Substitutions in a minibinder against acyloxyacyl hydrolase

Target, bacterial acyloxyacyl hydrolase: MNRARAYTVTLYLLTLATSALPVNPCNAENTAKIPMTLIAIGARYGTNAVTDKAGAFDRVDIFWSWRSPFAWEFTPGWDIGARMNASVGALHGQGETGAVGTLVPTLAIGDTGNGFSFEAGVGAALFSKWQYGTTDDFGGPLQFILDLGVNYRVFEHFGLGYRLQHWSDGGIHGVDNRGVEMHMLEFSYRF

Starting binder: SDLDYQIAGALFFLGVFDLIMLALLGIDVIDKEPDEIDEKDFEKFLKSYDDIFNFFEKQIEKKIPNKELTKQMKKMQKNAKKQMREMVDALKQ

All structures and changes in binding here come from computation, not measurement.

1. Would you expect F12K+K32G+F55N in the binder to destabilise the complex? Yes, it is likely much less stable. In the starting binder, which remains the template, F12 lies against target L21, A82 and M84, F55 meets target W72, and the K32 backbone hydrogen-bonds to target R5. The mutant cannot be placed reliably, but polar side chains plausibly suit those greasy surfaces poorly.

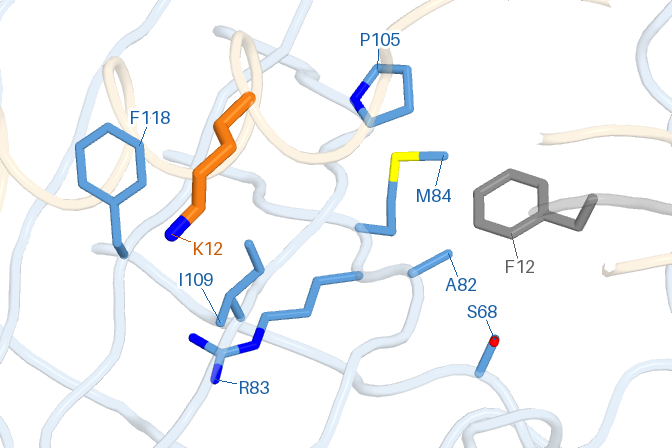
F12K overlaid on the earlier pose near target A82 and M84, with the old side chain gray, the new one orange and target residues blue. In every panel, a dashed line is a polar contact in that particular model; some don't hold up in repeat predictions, and the text doesn't count them.

2. Should I expect F12Y+Q83L to boost binding? Yes, a large boost is likely, and this mutant becomes the template. On the binder's first helix, Y12 keeps the phenylalanine's contacts, reaches target M36 and hydrogen-bonds to the backbone of target R83. On the third helix, L83 adds target L16 to its contacts with target Y12 and T15. Both the new bond and the added nonpolar contact may contribute.

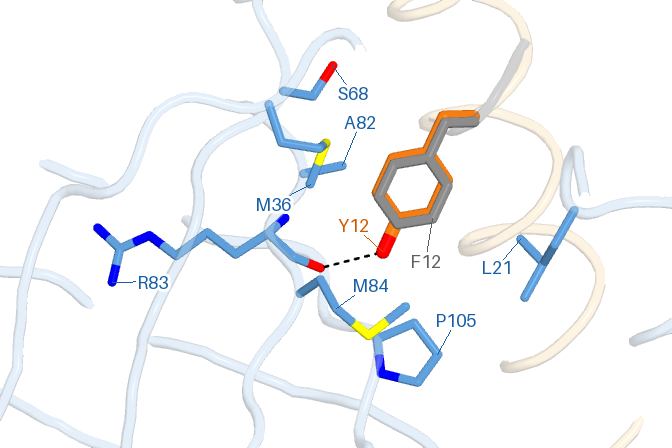
F12Y among target L21, M36, R83 and M84.

3. What does D18W+I20L+L91Y do to affinity? It lowers the predicted affinity. Binder W18 and L20 add contacts with target A20 and A120, respectively, but position 91 loses its backbone hydrogen bond to target R5, and binder F17 leaves target L107. The additions apparently fail to repay such losses.

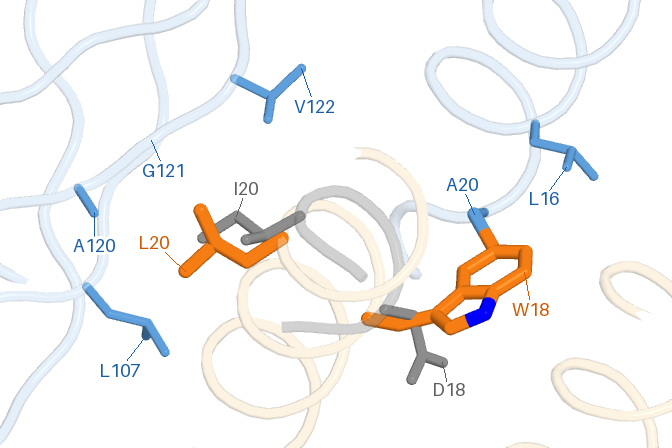
I20L and D18W near target L16, A20, L107 and A120.

4. Is the F55Y+Q59Y mutant worse at binding than the template? Yes, it is predicted to be worse. Both second-helix positions still touch target W72, and Y59 gains target F70 while binder K63 loses it. These small shifts do not readily explain the decline.

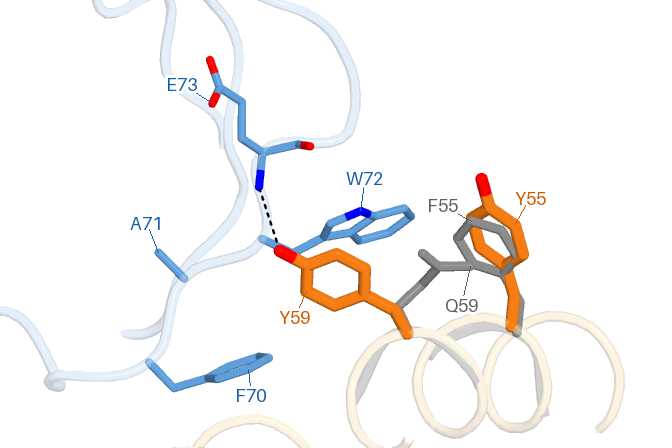
Q59Y and F55Y beside target F70 and W72.

5. Would G9R+L19F hurt the binder's grip? Yes, the modelled grip is far weaker. In the template, G9 lies close to the target's S68–F70 loop, and L19 touches target A17 and V122. Larger side chains may crowd this face of the first helix, though the mutant has no dependable bound structure to confirm it.

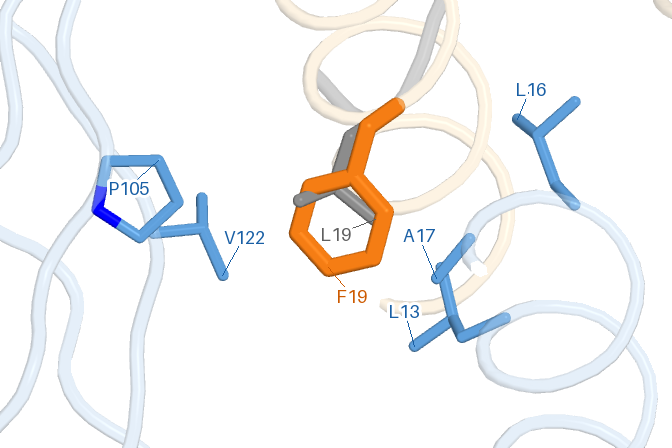
L19F with target L16, A17 and V122.

6. May I ask whether Q59K+I60F is bad news for binding? Yes, the prediction is very bad news. K59 retains target W72 and F60 retains target F70, but binder A10, Y12 and A23 lose target F70, S68 and V122, respectively. Changes on the second helix may thus unsettle the first.

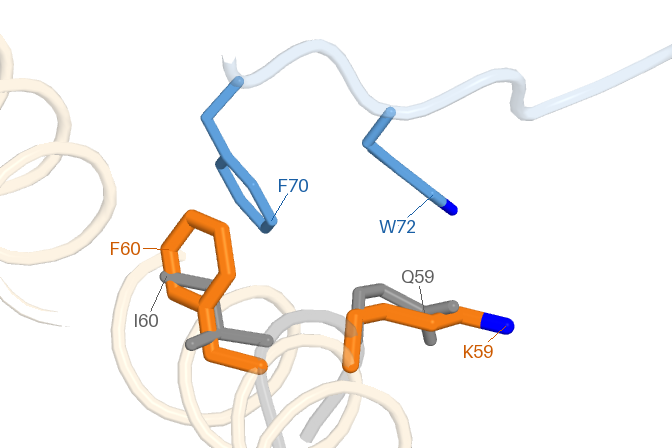
I60F and Q59K next to target F70 and W72.

7. Would you expect Y5G+L83A to destabilise the complex? No, stability likely stays about the same, and the template is kept. Position 5 largely gives up target K33, P35 and P69, and position 83 withdraws from target Y12, T15 and L16. Either these contacts matter little, or a new hydrogen bond from binder Q59 to target W72 compensates.

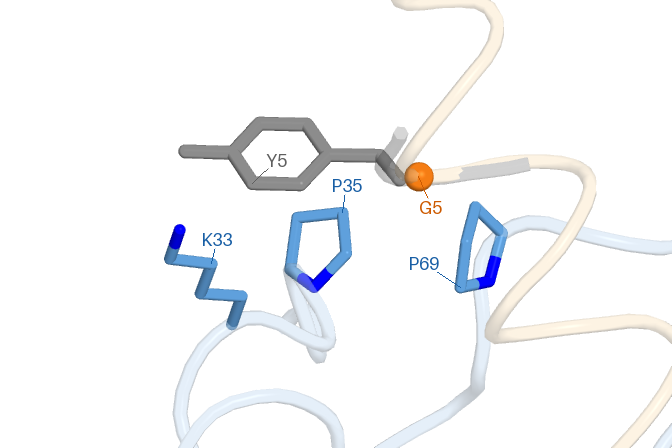
Y5G near target K33, P35 and P69.

8. Should I expect Y12I+G15K to boost binding? No, expect a steep decline. Binder I12 touches target L21 and I34 but loses the A82–M84 strand, including the hydrogen bond to R83. Binder K15 forms hydrogen bonds to target L16 and S19 that glycine lacked, apparently without making up the difference.

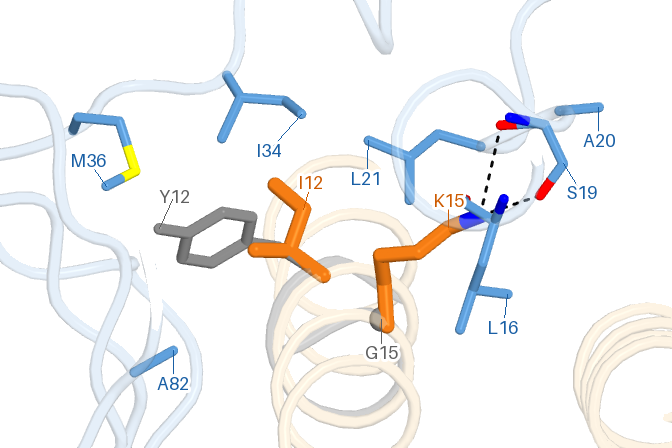
Y12I and G15K among target L16, S19, L21 and I34.

9. What does A23L+I37W do to affinity? It sharply lowers the computed affinity. Binder L23 keeps target V122 and adds L13, while loop position 37 goes from grazing target R5 to no lasting contact. Binder Y12 loses target L21 and S68, and binder I27 loses target L146, suggesting that extra bulk shifts the first helix.

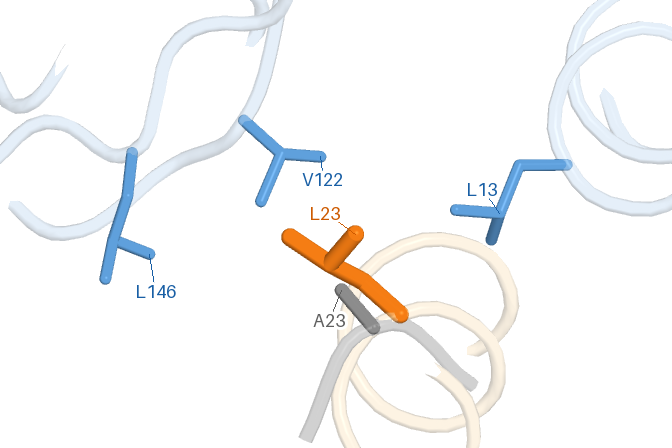
A23L with target L13, V122 and L146.

10. Is Y12Q+G26A+I27K worse at binding than the template? Yes, it is modelled as worse. Binder Q12 hydrogen-bonds to target A20 and S68 but abandons the strand that the tyrosine covered, probably a poor trade. Position 26 still only skims target V9 and K27 retains target L146, while binder I30 loses its backbone bond to target R5.

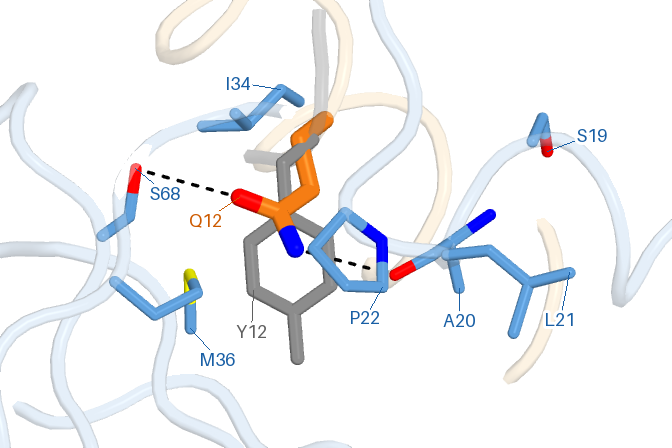
Y12Q near target A20, I34, M36 and S68.

11. Would A10Y+F56Y+E86W hurt the binder's grip? Yes, it is expected to weaken greatly. In the template these positions touch target F70, W72 and Y12, respectively. No trustworthy arrangement emerges for the mutant, so crowding by the enlarged side chains is only a guess.

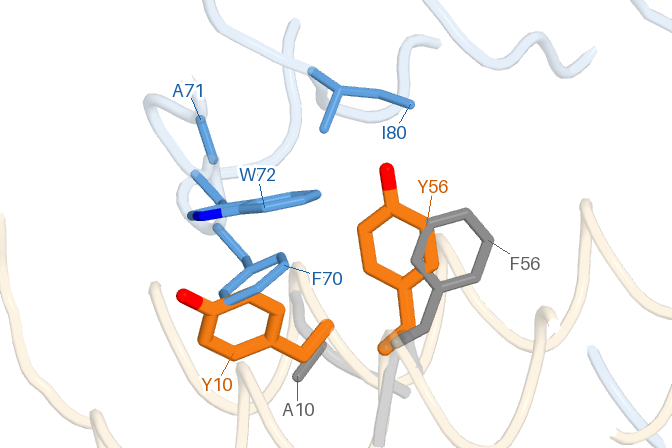
F56Y and A10Y overlaid on the earlier pose beside target F70, W72 and I80.

12. Is M76I+L83V bad news for binding? No, it is predicted to be neither good nor bad, and the template stays. Position 76 loses a marginal contact with target A20, and V83 keeps target Y12 while releasing T15 and L16. As with alanine, a smaller residue at binder position 83 seems tolerable.

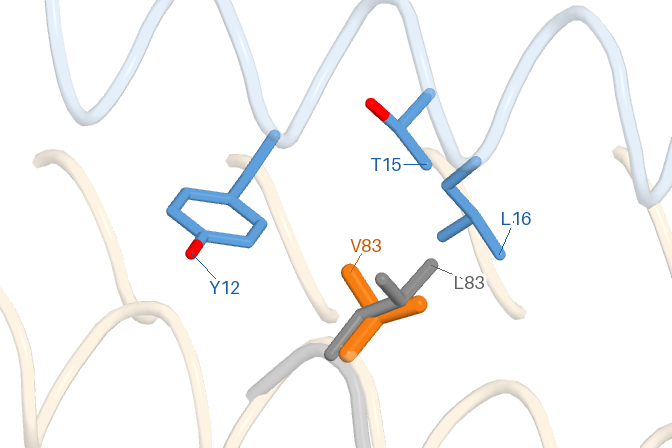
L83V beside target Y12, T15 and L16.

13. Would you expect Y12L+V16I+L83Q to destabilise the complex? Yes, it is likely strongly destabilised. Binder I16 preserves the contacts with target P105–L107, but L12 merely brushes target L21, and Q83 hardly reaches the target's helix. Since other mutants tolerate lost contacts at position 83, the missing tyrosine is the leading suspect.

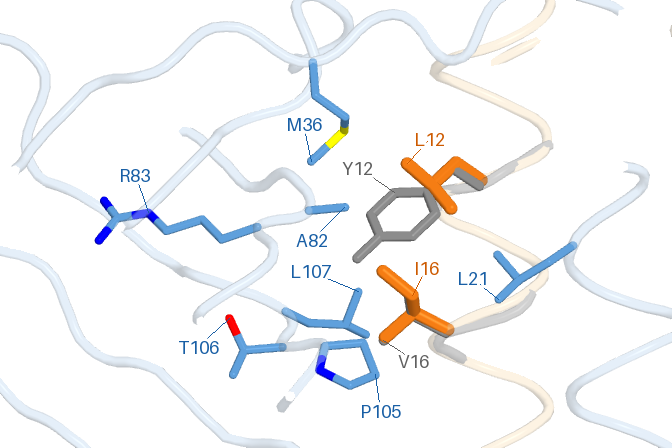
Y12L and V16I near target L21, R83, P105 and L107.

14. Should I expect G26A+F55L to boost binding? Yes, a boost is likely, and this mutant becomes the template. A26 rests against target V9, which glycine scarcely reached, and alanine generally favors a helix. L55 keeps target W72, to which binder Q59 gains a hydrogen bond, and binder I30 adds contact with target R5. Either substitution could be responsible.

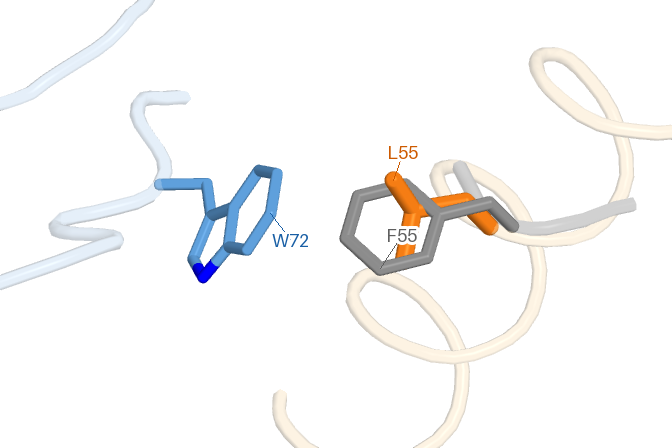
F55L beside target W72.

15. What does Y5D+S48K+E57K do to affinity? It raises the predicted affinity, and all three substitutions join the template. D5 touches target P35 as the tyrosine did, while second-helix positions 48 and 57 have no persistent target contact before or after. The contacts do not explain the gain, though altered charge might.

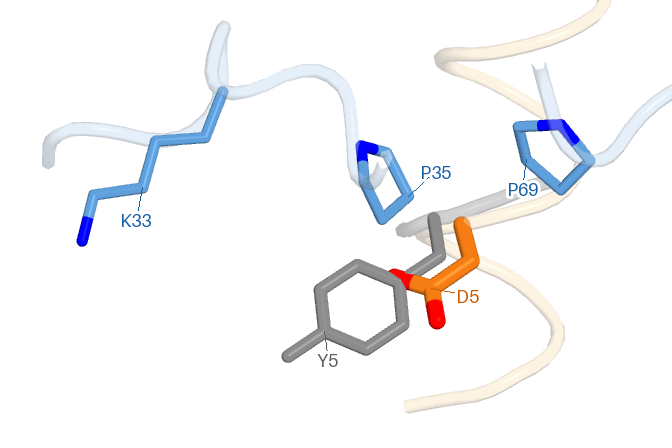
Y5D near target K33, P35 and P69.

16. Is F17V+D18P worse at binding than the template? Yes, it is predicted to be far worse. Positions 17 and 18 nearly lose target L107 and L16, respectively. Binder Q6 also loses its hydrogen bond to the backbone of target P69, and binder L19 leaves target V122. Proline lacks a backbone NH and may distort the helix, while valine has less reach than phenylalanine.

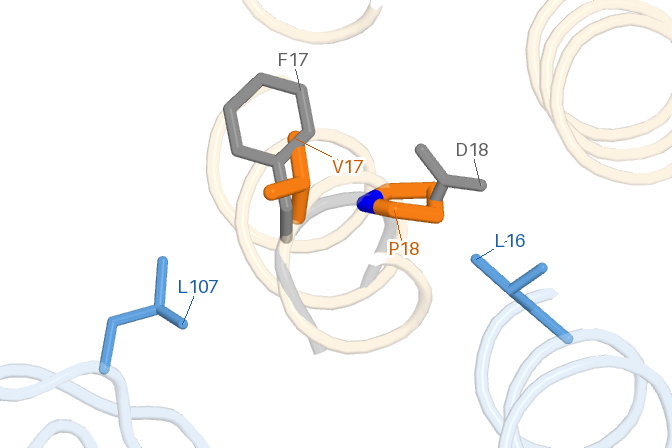
F17V and D18P with target L16 and L107.

The best design carries Y5D+F12Y+G26A+S48K+F55L+E57K+Q83L and is predicted to bind far better than the start, with a confidently modelled interface.

Its sequence: SDLDDQIAGALYFLGVFDLIMLALLAIDVIDKEPDEIDEKDFEKFLKKYDDIFNLFKKQIEKKIPNKELTKQMKKMQKNAKKLMREMVDALKQ

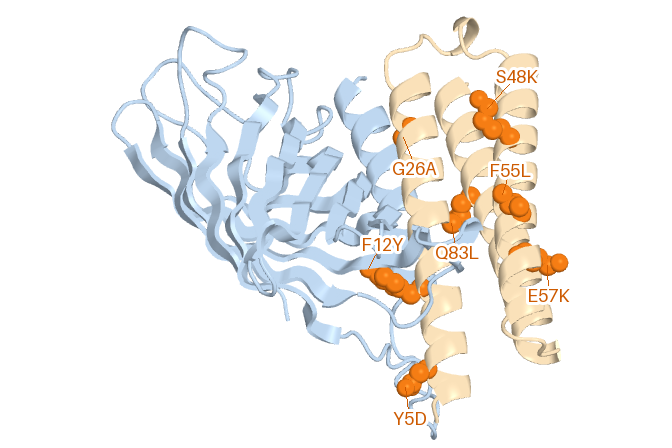
The final complex, with the target pale blue, the binder pale orange and side chains that differ from the start as orange spheres.

The predictions favor a largely hydrophobic first helix with tyrosine at binder position 12, where it can both cover nonpolar surface and hydrogen-bond to the backbone of target R83. Every mutant that replaces this tyrosine fares worse, although each carries other substitutions too. Binder F13, V16, F17 and I20 gather around target L107, and binder L55, F56, Q59 and I60 cover target F70 and W72. The backbone at binder positions 29, 30, 32 and 91 holds target R5.

The predictions also favor keeping binder positions 9, 10 and 23 small, and pairing alanine at 26 with leucine at 55, whereas positions 5 and 83 appear permissive. Judging from combined substitutions, they disfavor proline within the first helix and extra aromatic bulk near target F70 and W72.